# Substitutions in a minibinder against a VRR-NUC domain-containing protein

The target, a VRR-NUC domain-containing protein: MEPLLYKKLLRACPKPKFHWQRHEDKLASGIADCSYASQKVCGWVELKTYDSWPRKAEDPMNFSDLQPEQRNWLVARGRACGRVYLLLQVKDDWLLLHWTSVRLLGSLTKRQLFIHARLSGKGPIDKVMADVLVEEA

The starting binder: MSEEEEIARLKREFRRRMRPWLEAYLEALARGDYEEADRRYAEYLREFHRMIRELERELEEEEKQ

Co-folded model of the target and the binder:
């Protein structure tokens, strides 16, 4: 659970235009941390927060708490509906990653993650996030 | 060129070059051809790494000029 990152996301995509729901699953579903509905579309966001980037720029970012079940769920849901993302926060950096890259997480460097990200920034999440989350998948 | 400008340029070019690979995968999914979709996804993942490294190398070569 990433409560601070969730609050940042809600500030960028606020109620009532967005309806957000947190999901808790006790056992094995791998379901994304939250889902949203806005402007007649729905989507899912997995939240991951880490304290630091790898010390060496050439080292891949390790997603140590992104379990196989979570990866499988994100890919399966993305194949079916398209609006599935992972929102990554590392220190003050945030990156919105599309489900199609979930199998590559663990093999990409910081720079490569920024090149791939649908949207990224530092500090507060840009209000443009509200537009990106409702675009055609 | 600033780092932000480099990333924005690499991002645009990466998306452009990868679009055919991603579209081939998504089209196979839309047809329900799951065997083809699985093959296309594997190709997309391999091309992802190759392409992003190639773009980084091309930028480095331009900066030597």
């Amino acid at each position: 659970m990433e409560p601070l990152l969730y609050k940042k996301l809600l500030r960028a995509c606020p109620k009532p235009k967005f309806h957000w729901q947190r999901h808790e699953d006790k056992l094995a579903s791998g379901i994304a941390d939250c889902s949203y509905a806005s402007q007649k579309v729905c989507g899912w966001v997995e939240l991951k927060t880490y304290d630091s980037w790898p010390r060496k720029a050439e080292d891949p970012m390790n997603f140590s708490d992104l379990q196989p079940e979570q990866r499988n769920w994100l890919v399966a849901r993305g194949r079916a509906c398209g609006r599935v993302y992972l929102l990554l926060q590392v220190k003050d950096d945030w990156l919105l990653l599309h489900w199609t890259s979930v199998r590559l997480l663990g093999s990409l460097t910081k720079r490569q993650l920024f090149i791939h990200a649908r949207l990224s920034g530092k500090g507060p999440i840009d209000k443009v996030m509200a537009d990106v989350l409702v675009e055609e998948a | 060129m600033s780092e932000e400008e480099e990333i924005a340029r690499l991002k645009r070019e990466f998306r452009r070059r990868m679009r055919p690979w991603l579209e081939a995968y998504l089209e196979a999914l839309a047809r329900g051809d799951y065997e083809e979709a699985d093959r296309r996804y594997a190709e997309y993942l391999r091309e992802f790494h190759r392409m992003i490294r190639e773009l980084e190398r091309e930028l480095e070569e331009e900066e030597k000029q």

The binder's two helices lay across a mostly helical site, where the target's L104, F114 and I115 offered nonpolar surface amid R79, R103, R111 and R118. The binder has 65 residues, so any higher number belongs to the target.

All structures and binding effects here were computed, and none was measured. Each design was made from and compared with the template, the best binder so far, and replaced it only if predicted to be better.

## Y44→N, I52→V, L59→V

Y44 rested on the target's T100, I52 lay against Q112 and I115, and L59 grazed R111. The predicted effect was negative. The pose shifted, V52 met R111 instead, and N44 and V59 made no lasting contact. The smaller side chains may have filled the interface less well.

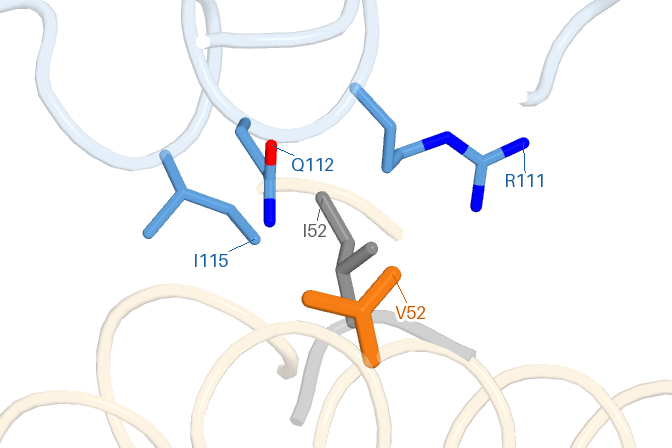
I52→V by the target's R111, Q112 and I115, with the old binder superposed on the new pose (old side chain gray, new orange, target blue). These views use one predicted model apiece and draw its polar contacts as dashes; the description keeps to bonds found in a majority of the models.

## E6→Y, K11→R, L22→M

E6 formed a salt bridge with R111, and L22 touched T100. K11 lay on I115 and hydrogen-bonded to the backbone of F114 and A117. The design was computed to be strongly unfavorable. R11 and M22 kept the old contacts, and R11 added a hydrogen bond to S120. Y6 merely leaned on R111, so the lost charge pair may have contributed.

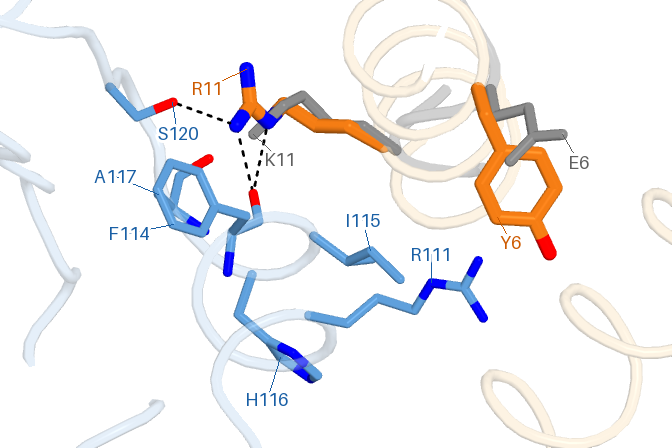
K11→R and E6→Y near the target's R111, F114, A117 and S120.

## L45→F, F48→I

L45 contacted R103 and L104, while F48 nestled among S101, L104, L108 and H116. The pair was predicted to destabilize the complex greatly. No reliable pose emerged, though a ring at 45 might have crowded the target.

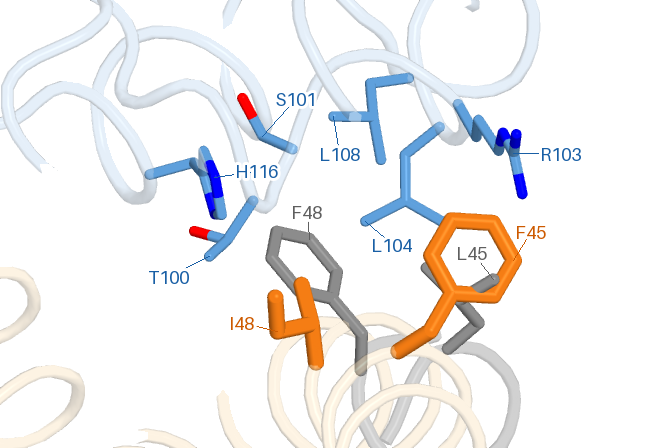
F48→I and L45→F by the target's R103, L104 and H116.

## I7→Y, F14→I, L45→W

I7 touched F114 and I115, F14 touched I115, and L45 lay on R103 and L104. The predicted effect was strongly negative. The binder could not be placed with confidence, perhaps because three nonpolar contacts changed shape at once.

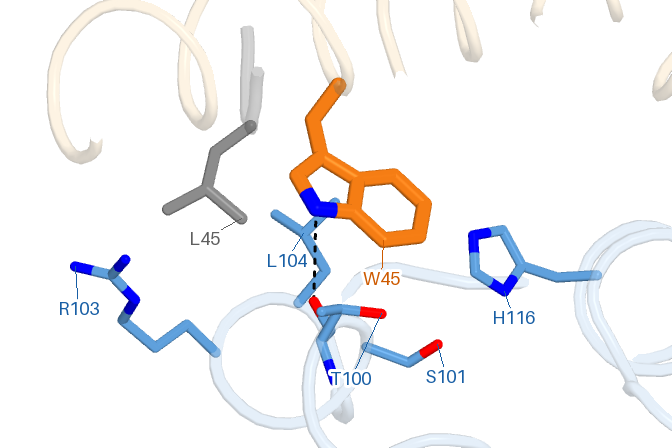
L45→W beside the target's R103 and L104.

## L10→Y, R15→L, L45→G

L10 rested on I115, R15 sat near the like-charged R118, and L45 covered R103 and L104. Together these were computed to be highly unfavorable, and the pose was uncertain. Glycine removes a side chain and weakens helices, which may have outweighed any relief of charge repulsion.

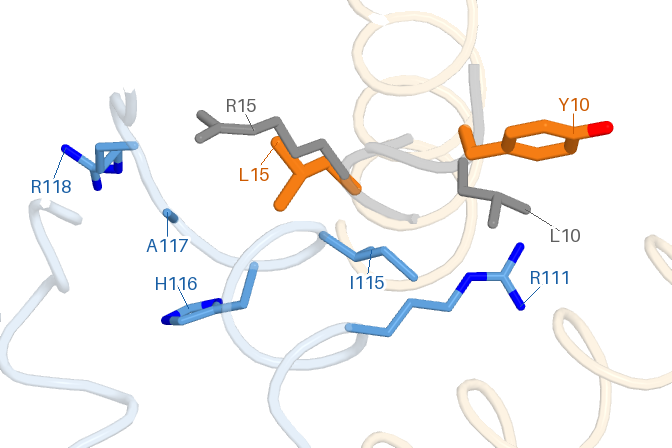
L10→Y and R15→L by the target's I115 and R118, superposed on the template's pose.

## K11→D, F48→V

K11 bonded to the backbone of F114 and A117, and F48 lay between L104 and H116. A large destabilization was predicted, with no dependable pose. Aspartate normally cannot donate hydrogen bonds to backbone carbonyls, a possible cost at 11.

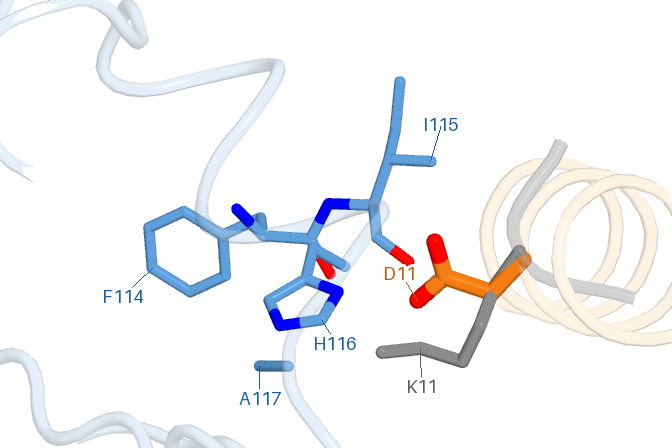
K11→D by the target's F114 and A117, superposed on the template's pose.

## K11→V, I52→K

Both K11 and I52 touched I115, with K11 also bonding to the nearby backbone. The predicted effect was again very negative, and the binder found no clear placement. Valine lacks a side-chain donor, and lysine brought charge to a nonpolar contact, so either could have hurt.

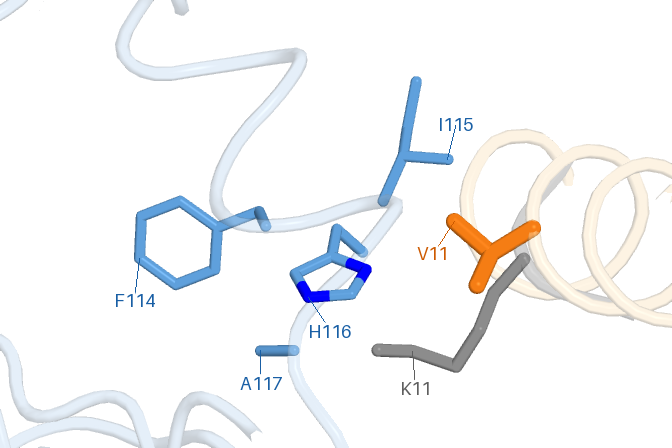
K11→V by the target's F114, I115 and A117, superposed on the template's pose.

## L22→F, I52→V

L22 met T100, and I52 met Q112 and I115. Although both positions stayed nonpolar, the design was computed to be far less favorable. Without a trustworthy pose, the cause remained unclear.

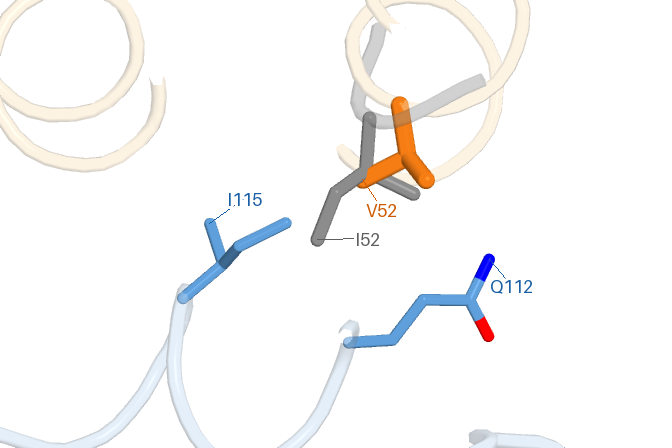
I52→V beside the target's Q112 and I115.

## L10→Y, H49→W

L10 contacted I115, while H49 lay on L104 and hydrogen-bonded to S107. These substitutions were predicted to destabilize the complex severely. No convincing pose was found, possibly because the larger side chains did not fit.

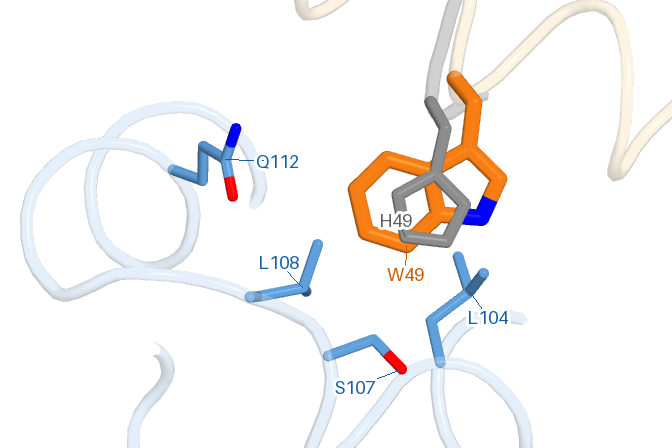
H49→W near the target's L104 and S107.

## R9→E, R15→H, I52→L

R9 had no persistent target contact, R15 was near R118, and I52 touched Q112 and I115. The predicted effect was negative, so the starting binder remained the template. H15 bonded to the H116 backbone and L52 kept both neighbors. Elsewhere, L45 lost R103 and E56 lost its hydrogen bond to Q112, but these mixed changes did not clearly explain the result.

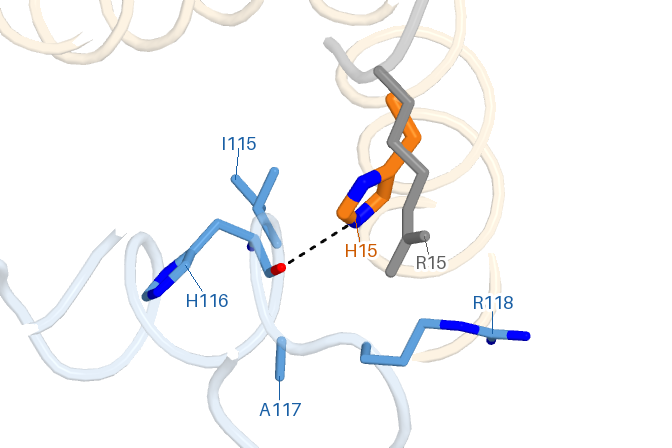
R15→H by the target's H116 and R118.

## F14→Y, E56→R

F14 rested on I115, while E56 paired with R111 and hydrogen-bonded to Q112. The combination was computed to be very unfavorable and gave no credible pose. Reversing the charge at 56 probably turned attraction to R111 into repulsion.

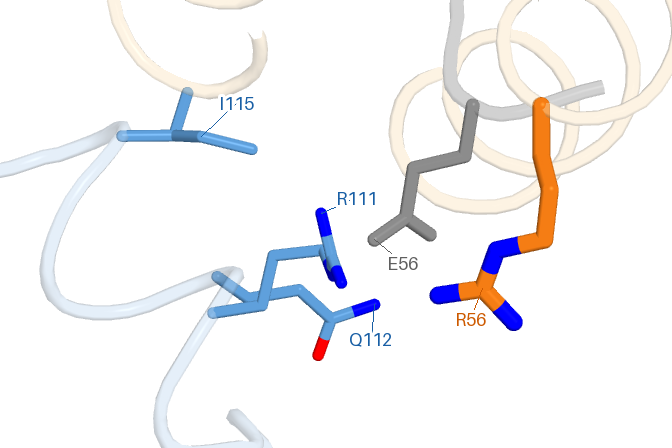
E56→R near the target's R111 and Q112.

## K11→N, Y25→E

K11 bonded to the backbone of F114 and A117, and Y25 leaned on W99. This design was predicted to stabilize the complex and became the template. N11 kept both backbone partners and added I115 as a third, while E25 formed a salt bridge with R79. The binder's E3 also paired with R111. A compact amide plausibly suited the backbone, and an acid the basic surface, but neither substitution was tested alone.

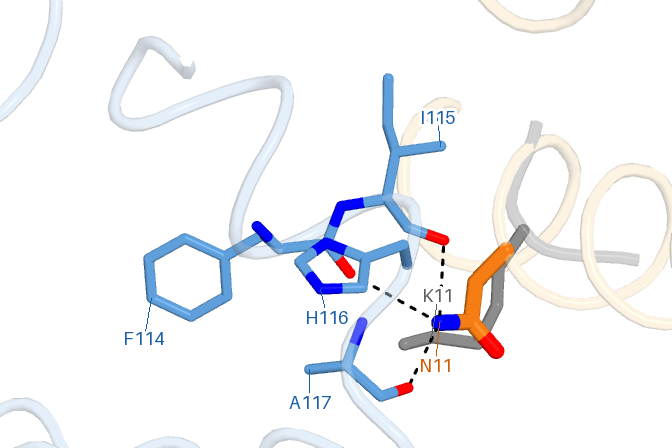
K11→N beside the target's F114, I115 and A117.

## R15→H, F48→S, E56→D

In the new template, R15 lay against R118, F48 touched S101, L104, L108 and H116, and E56 paired with R111. The predicted effect was negative. H15 bonded to the backbone of H116 and A117, S48 bonded to H116, and D56 held R111 while bonding to Q112. These gains may not have offset the loss of the ring's packing and of E6's salt bridge to R111.

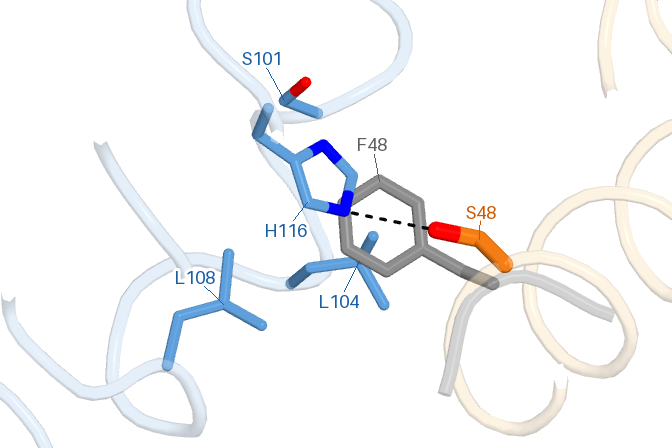
F48→S among the target's S101, L104, L108 and H116.

## F14→A, L22→T, A37→G

F14 now contacted both I115 and H116, L22 touched T100, and A37 brushed R79. The computed result was strongly unfavorable, with no well-defined pose. Trimming these side chains likely removed nonpolar contact, and glycine may have loosened the second helix.

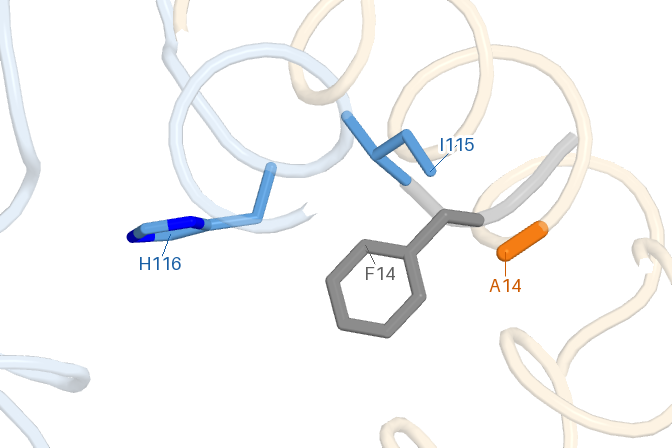
F14→A by the target's I115 and H116, superposed on the template's pose.

## E6→Q, L45→F, E56→F

E6 and E56 both paired with R111, and L45 rested on L104. A major destabilization was predicted, and the binder's position was unresolved. Two acidic partners of R111 were gone, although F45 had also appeared in an earlier unfavorable design.

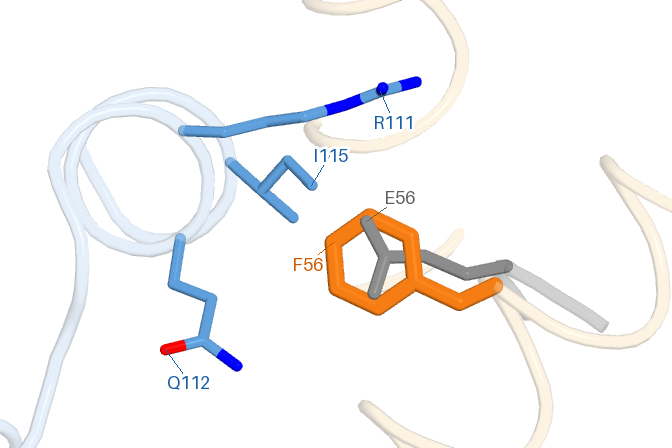
E56→F near the target's R111, Q112 and I115.

## L22→F, E56→L

L22 lay on T100, and E56 paired with R111. The predicted effect was strongly negative. F22 reached H98, T100 and A137, and L56 lay against R111 and I115. However, neither position 56 nor E3 paired with R111 any longer, and N11 lost its bond to F114. The added packing apparently could not replace those polar contacts.

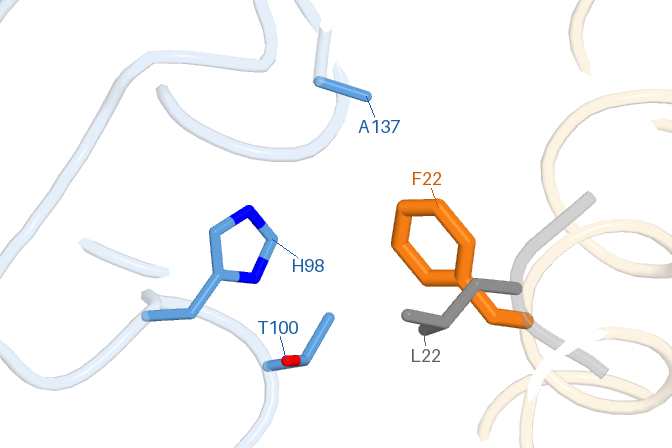
L22→F among the target's H98, T100 and A137.

## R15→N, Y34→H, E56→L

R15 touched R118, Y34 skimmed R79, and E56 paired with R111. This set was computed to be much less favorable than the template. No pose was reliable, but removing the acid at 56 was again a plausible cause.

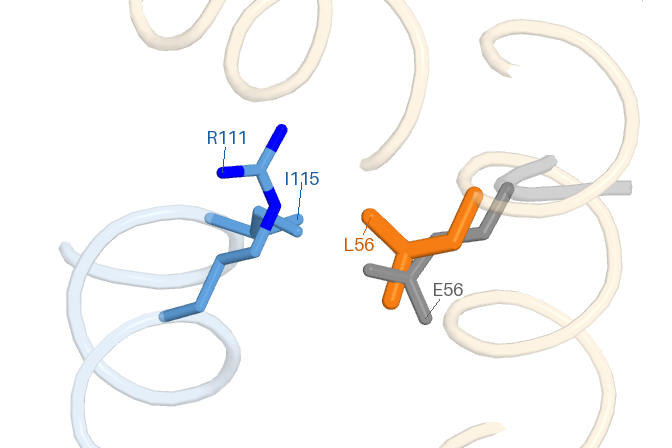
E56→L by the target's R111 and I115.

## Y41→S, F48→S, E56→D

Y41 lay on V75 and W99 and bonded to the T100 backbone. F48 sat between L104 and H116, and E56 paired with R111. The predicted effect was positive, and the design became the template. S41 hydrogen-bonded to R103, E25 switched its salt bridge from R79 to R103, and L45 regained contact with R103. D56 held R111, while S48 only grazed the target.

F48→S and E56→D had been computed to be unfavorable alongside R15→H. The difference thus lay in adding Y41→S, retaining R15, or both. The small serine at 41 may have made room for R103 to engage the binder.

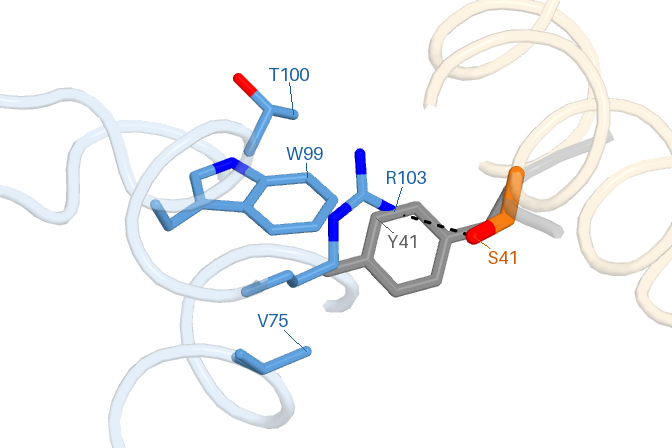
Y41→S near the target's V75, W99, T100 and R103.

## The final design and the target's preferences

The best design overall carried K11→N, Y25→E, Y41→S, F48→S and E56→D, and its modelled interface was confident.

Its sequence: MSEEEEIARLNREFRRRMRPWLEAELEALARGDYEEADRRSAEYLRESHRMIRELDRELEEEEKQ

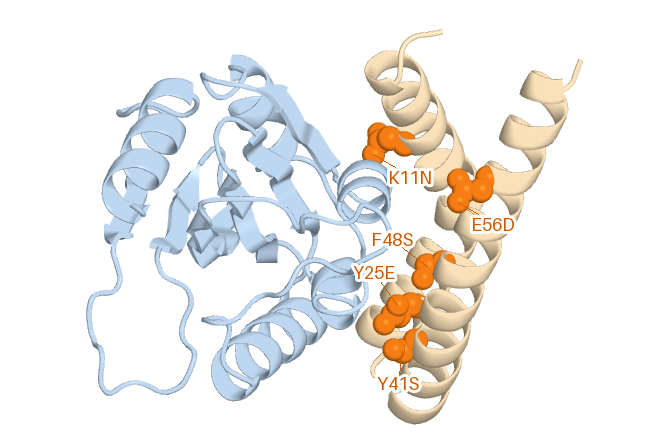
The final complex, with the target pale blue, the binder pale orange and side chains that differ from the start as orange spheres.

Because substitutions always came in groups, the preferences at single positions are inferences. The predictions favored acids facing the target's arginines: binder positions 6 and 56 at R111, 25 at R103 and 38 at R79. They also favored asparagine at 11, bonding to the backbone of F114, I115 and A117, and serine at 41 beside R103.

Nonpolar contacts fared best in their original shapes: I7 on F114; L10, F14 and I52 around I115; L22 and Y44 on T100; and L45 on R103 and L104. The ring at 48 was dispensable in one combination. The predictions argued against removing or reversing the charge at 56, resizing L45, enlarging L10, or placing glycine in the second helix. Extra contacts alone were no guarantee of better predicted binding.